A lone tryptophan sits on a strand of the target, a BFN domain-containing protein from Actinomycetota, in a site that also takes in a long loop and a helix bearing phenylalanine and leucine. An 83-residue minibinder was varied against this surface. The structures were modeled, so every binding effect here is a prediction rather than a measurement.

Target sequence: MIEVRVAEIRVSGVETAPVVVLVEVGGAGRRLPIWMSHGGAAAIFGATDEPDEDRPSIHDVAGQLALALAEPLIEARITACDEGEYYAELVFANRAIATRASDAIAVALRVGCRVLCAPEVLDEYGLIPAPDADPLVGDDEVERFREFLDSVNPDDFSGGPEKL

Starting binder sequence: HREITFKEFRSVFIKTAEKLIKLFPKEPAKETKKILEEFKKDATSENSQRLFDILAENLEKELGFSEREAERMVLRLFLQFLQ

Computed backbone of the complex, before any changes:
């Protein structure tokens, strides 16, 4: 299991699903974008606020119940992904409870426990960031790449070597 | 600065597309696969641009990146596979 943290939450409008981006702690720093409902994203975003002790969210209450029952939450896990659907669980000493990825993250952030991800999920679905602000990837570089795509000729095996 | 051959370009762009498709919901992934298959059959300039456009569009519309970020992401992943 590999530790991840919430790097950002992207919301572009009511018609598109929000995206939560997780980042691998250590290693190559792989990024895992997870789309989710607006309610799920809001639950994660709300974890950045101080809890309202008089009106706790259900995600706060989940952690409080675990403590009250002497079964503290140890960690949240992202265990699998199948066709863009992420599976998660909340892990206790003697059991794990399946839950939505958004809820697992939202509870973990409020409790202050780690969020872990199966290596297989990061290997298959993670995006490796460009090293050290890759100088080849900016708006000018994208324009040059589009110009390169205009020049592609499948009838030429050499294609004429091109520089990007 | 790196020189690439047509075969290398085609292979790497297919890998790039296949990686990104895994992140898309079922319907956008299905639509993108159709465009990828046309690119595999005939990697013309037109099909190359269509593939780039649909990948960036889905990063923008489905995963919430801005248009500029989405295009940079596609190119960045392409360049990573070239290594």
């Amino acid at each position: 299991m590999i530790e991840v943290r919430v790097a950002e939450i992207r919301v572009s409008g009511v018609e598109t699903a929000p995206v939560v981006v997780l980042v691998e702690v250590g290693g190559a720093g792989r990024r895992l974008p997870i789309w989710m409902s607006h309610g799920g994203a809001a639950a994660i975003f709300g974890a950045t606020d101080e809890p309202d002790e008089d009106r706790p969210s259900i995600h706060d209450v989940a952690g409080q119940l675990a403590l009250a029952l002497a079964e503290p939450l140890i960690e949240a896990r992202i265990t699998a992904c199948d066709e863009g659907e992420y599976y998660a669980e909340l892990v206790f000493a003697n059991r794990a409870i399946a839950t939505r990825a958004s809820d697992a993250i939202a509870v973990a952030l409020r409790v202050g426990c780690r969020v872990l991800c199966a290596p297989e999920v990061l290997d298959e679905y993670g995006l490796i960031p460009a090293p050290d602000a890759d100088p080849l990837v900016g708006d000018d570089e994208v324009e040059r790449f589009r110009e390169f795509l205009d020049s592609v000729n499948p009838d030429d095996f050499s294609g004429g070597p091109e520089k990007l | 600065h790196r020189e690439i051959t047509f075969k290398e370009f085609r292979s790497v762009f297919i890998k790039t597309a296949e990686k990104l498709i895994k992140l898309f919901p079922k319907e956008p992934a299905k639509e993108t696969k159709k465009i990828l298959e046309e690119f595999k059959k005939d990697a013309t300039s037109e099909n190359s641009q269509r593939l780039f456009d649909i990948l960036a569009e889905n990063l923008e519309k489905e995963l919430g990146f801005s248009e500029r970020e989405a295009e940079r992401m596609v190119l960045r992943l392409f360049l990573q596979f070239l290594q």

Each variant was built on and compared with the reference, meaning the best design up to that point, initially the starting binder.

In this model, F6->S/F9->I/R72->N appeared to leave the binder worse at binding. No reliable pose emerged, so only the old contacts offered clues. In the binder's first helix, F6 had packed against target V152, N153 and P154, and F9 against target F148, L149 and V152. In its fourth, R72 had paired with target D139. Losing two rings and a salt bridge plausibly hurt, though their costs could not be separated.

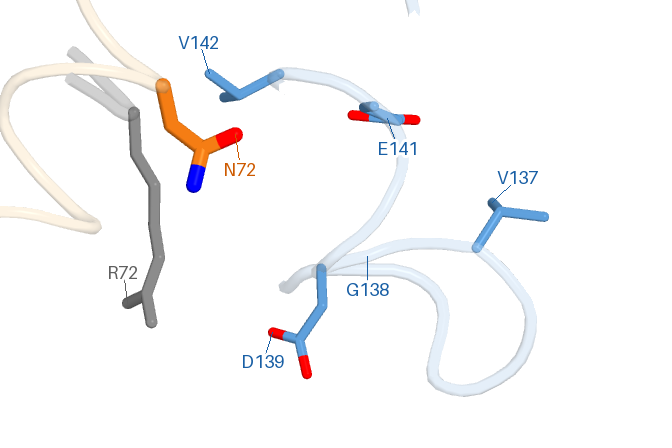
R72->N near target V137, D139 and V142, with the old side chain gray, the new one orange and target residues blue. Throughout, dashed lines are the polar contacts of just the one model drawn; some don't hold up in repeat predictions, and the text doesn't count them.

Once I4->R/A43->W was introduced, predicted binding weakened, and the binder could not be placed with confidence. Its strand residue I4 had rested against target F148 and L164, greasy neighbors that probably suited a charged arginine poorly. Binder loop residue A43 had only grazed the target, and tryptophan's effect there remained unknown.

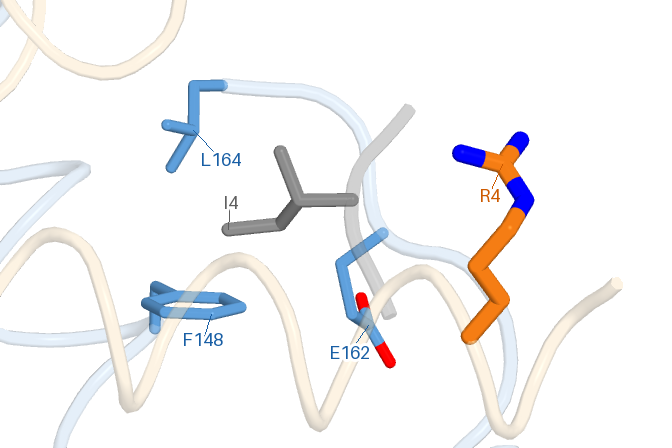
I4->R laid onto the earlier design's pose, beside target F148, E162 and L164.

The Q49->M/R76->Y variant looked like a step backward in the predictions. Q49, in the binder's third helix, had hydrogen-bonded to target R146 and D150, a role methionine could hardly fill. Binder R76 had lain against target A130 and V137. Without a dependable pose, neither substitution could be blamed alone.

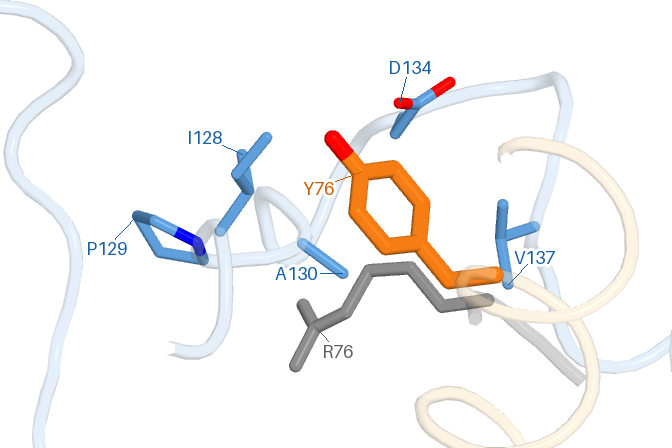
R76->Y beside target I128, P129, A130 and V137.

With K22->Q/L75->P/Q80->F made, binding was expected to be poorer. Binder K22 had formed a salt bridge with target E124, binder L75 had nestled against target E141, V142 and F145, and binder Q80 had hardly made contact. The new arrangement was uncertain, but proline, lacking a backbone amide hydrogen, may have disrupted the fourth helix.

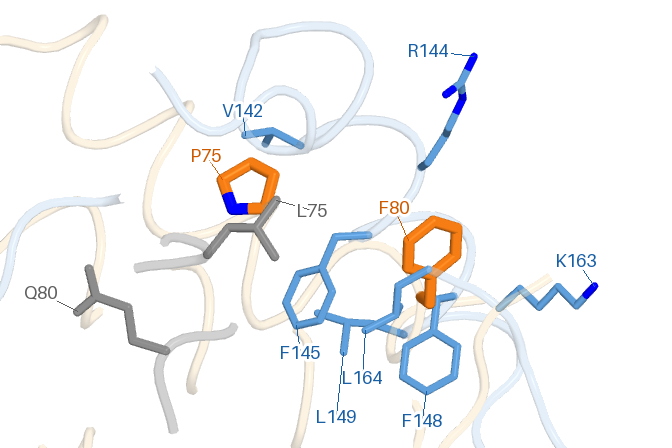
L75->P/Q80->F laid onto the earlier design's pose, with target V142, F145, F148 and L164.

Edited by F9->Y/F52->V/E71->D, the binder was predicted to bind less strongly. All three positions had faced the target helix, with binder F52 covering target F145, R146 and L149, and binder E71 pairing with that same arginine. The shorter valine and aspartate may have fallen out of reach, although no trustworthy pose confirmed it.

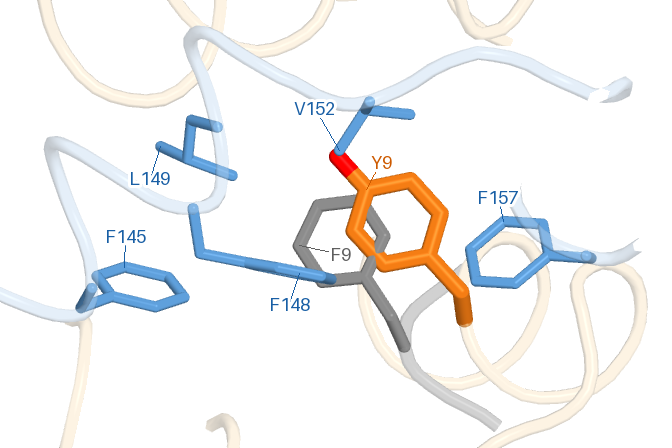
F9->Y among target F145, F148, L149 and V152.

E3->K/A43->P/R72->K was evaluated next, and the computed verdict was neutral. Binder K72 kept the salt bridge to target D139, suggesting that either positive side chain could serve. Binder P43 gained packing against target P154, while the binder's strand loosened its contacts with target P161, K163 and L164. The starting design remained the reference.

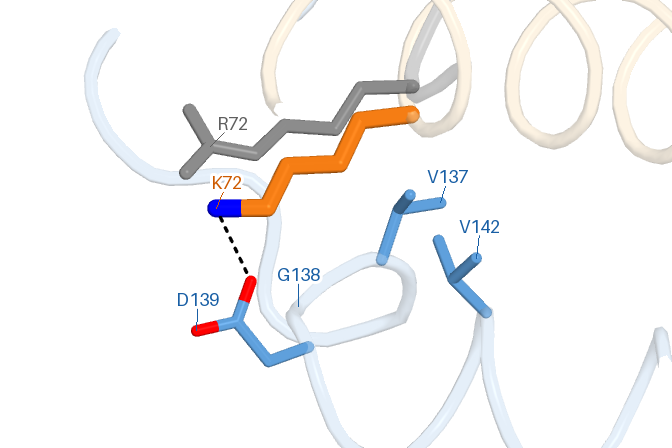
R72->K beside target V137, G138, D139 and V142.

In the model, E62->F/R76->Y/L77->N appeared to improve binding. In the binder's third helix, F62 reached target T16 and W35, where glutamate had scarcely met the surface. In the fourth, Y76 spread along target I128 through P131 while retaining V137, and binder N77 only brushed that loop. Broad rings against largely nonpolar patches were the likeliest explanation, which also cast suspicion on Q49->M in the earlier tyrosine variant. All three substitutions were carried forward.

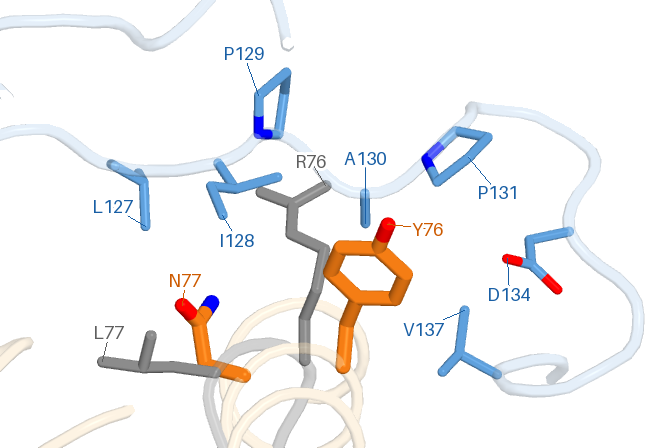
R76->Y/L77->N along target L127 through P131, with V137.

Once F62->V/L75->V was introduced, the design became a weaker binder in the predictions. Binder V62 still touched target W35 but lost T16, and binder V75 lost target E141. Valine's shorter reach and poorer fit to helices may both have mattered.

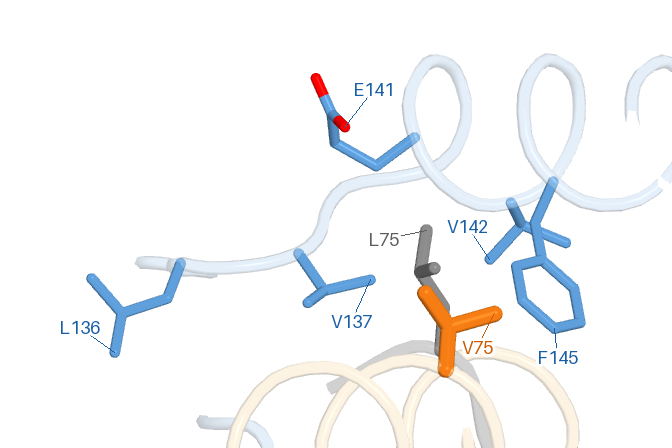
L75->V among target V137, E141, V142 and F145.

Honestly, the modeled H1->Q/F9->Y variant looked like a wash. The binder's first residue stayed peripheral, and its Y9 met target F148, L149 and V152 just as phenylalanine had. This tolerance suggested that F52->V, E71->D or both had caused the earlier loss involving Y9. The reference was unchanged.

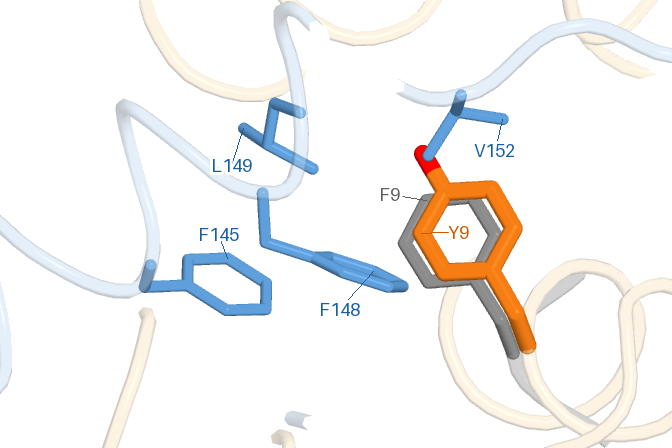
F9->Y facing target F145, F148, L149 and V152.

With P25->F/Y76->W made, binding was expected to be better. Binder loop residue F25 kept target W35 and added G84, while neighboring binder F24 also settled against that tryptophan. Binder W76 touched the same residues as tyrosine had. The new contacts thus clustered around position 25, though neither substitution was isolated. Both entered the reference.

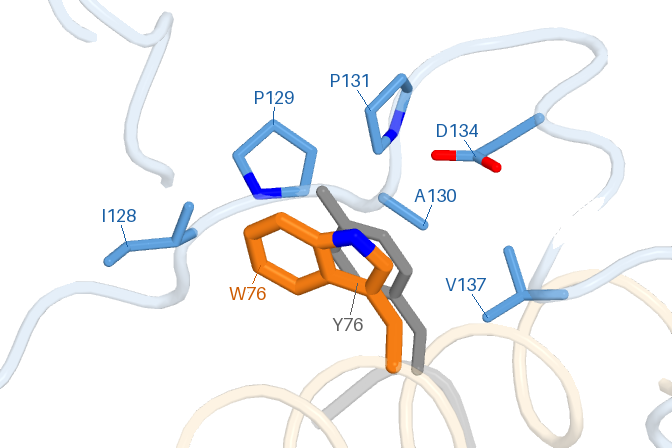
Y76->W beside target I128 through P131 and V137.

Edited by A43->Y/W76->Y, the binder was predicted to bind more strongly. Its Y43 packed against target V152, which alanine had only skimmed, and its F62 gained a backbone hydrogen bond to target R10. Because the restored binder Y76 gave up target I128, the added packing at position 43 seemed the more plausible benefit. This variant became the reference.

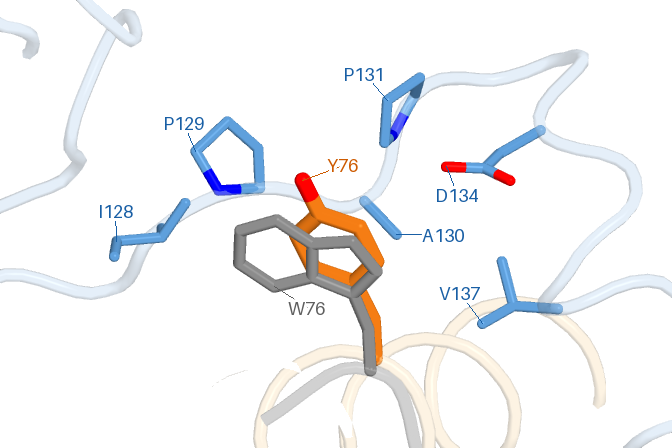
W76->Y beside target P129, A130, P131 and V137.

K22->N/Y43->P was evaluated, and the computed call was strongly unfavorable. Binder N22 still met target Y125 but lost the salt bridge to target E124, while binder P43 made only glancing contact with target V152 and P154. Proline had seemed tolerable in place of alanine, so the damage probably came from losing the ring, the charge or both.

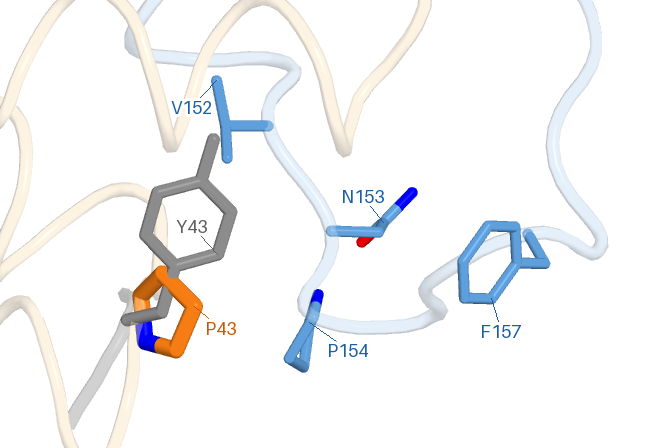
Y43->P near target V152, N153 and P154.

In this model, F9->D/F65->P appeared to leave the binder far worse at binding, with no convincing pose. Binder F9 had sat among target F145, F148, L149 and V152, where burying a carboxylate would likely be costly. Proline also removed the binder loop's ring from target L127 and may have distorted the turn.

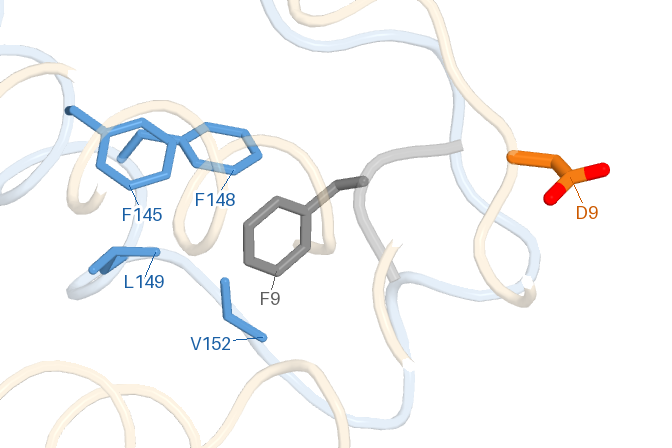
F9->D laid onto the earlier design's pose, among target F145, F148, L149 and V152.

Once K7->E/F25->P/M73->Q was introduced, predicted binding tightened. Q73, in the binder's fourth helix, preserved methionine's packing against target L127 and P129 and added hydrogen bonds to the backbone of target I128 and A130. An amide can both donate and accept such bonds, making this the likeliest gain. Binder E7 merely grazed target F157, and the restored binder P25 kept target W35 but lost G84. All three substitutions were retained.

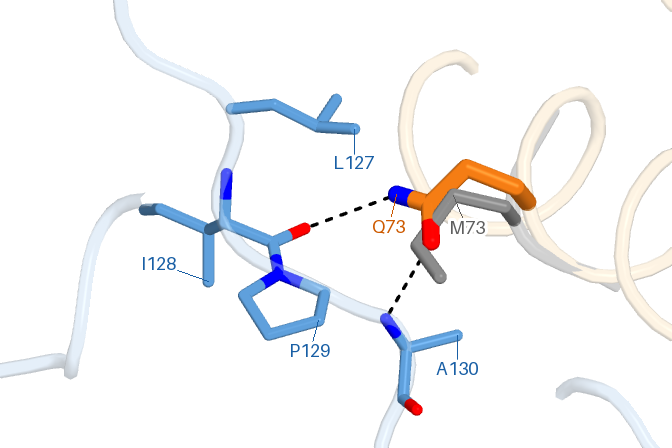
M73->Q beside target L127, I128, P129 and A130.

The K19->L/T44->N/E71->Q variant looked like a large step backward in predicted binding. Binder K19 had hydrogen-bonded to the backbone of target D123, E124 and G126, at a helix end where exposed carbonyls generally welcome a positive charge. Leucine made no lasting contact. Binder Q71 lost the salt bridge to target R146, and new packing between binder N44 and target P154 apparently could not compensate.

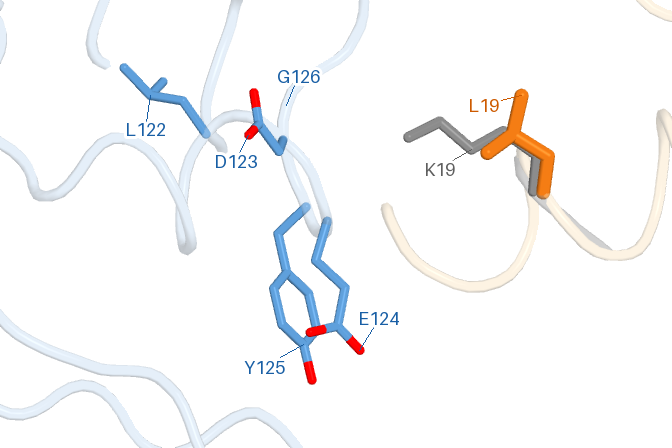
K19->L near target D123, E124, Y125 and G126.

The best design overall was therefore the variant made by K7->E/F25->P/M73->Q. It differed from the start by K7->E/A43->Y/E62->F/M73->Q/R76->Y/L77->N and was predicted to bind far better, with a confidently modeled interface.

Final binder sequence: HREITFEEFRSVFIKTAEKLIKLFPKEPAKETKKILEEFKKDYTSENSQRLFDILAENLEKFLGFSEREAERQVLYNFLQFLQ

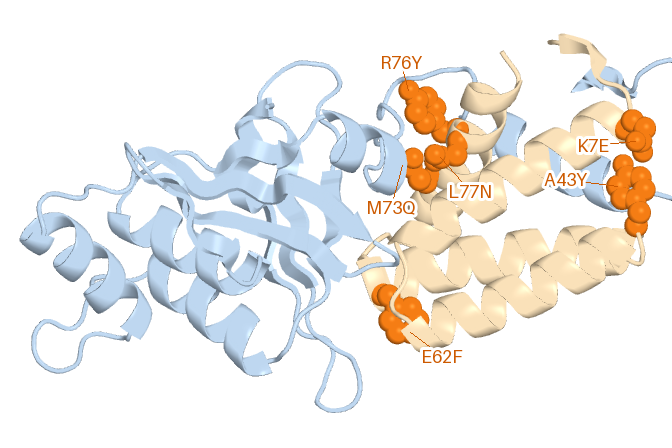
The whole final complex, with the target pale blue, the binder pale orange and side chains that differ from the start as orange spheres.

The predictions favored a binder that covered the target's F145, F148, L149 and V152 with hydrophobic side chains: I4, F6, F52, L75 and a ring at position 9. They also favored aromatics at binder positions 43, 62 and 76, against target V152, W35 and the P129 loop respectively. Around that packing, the preferred binder offered K19 and Q73 to the target backbone, K22 to target E124, and Q49 and E71 to target R146. Because substitutions always came in groups, each preference remained an inference. On that evidence, the things to avoid were charges in the hydrophobic patch, smaller side chains at packing positions, proline within a helix, and the loss of those polar partners.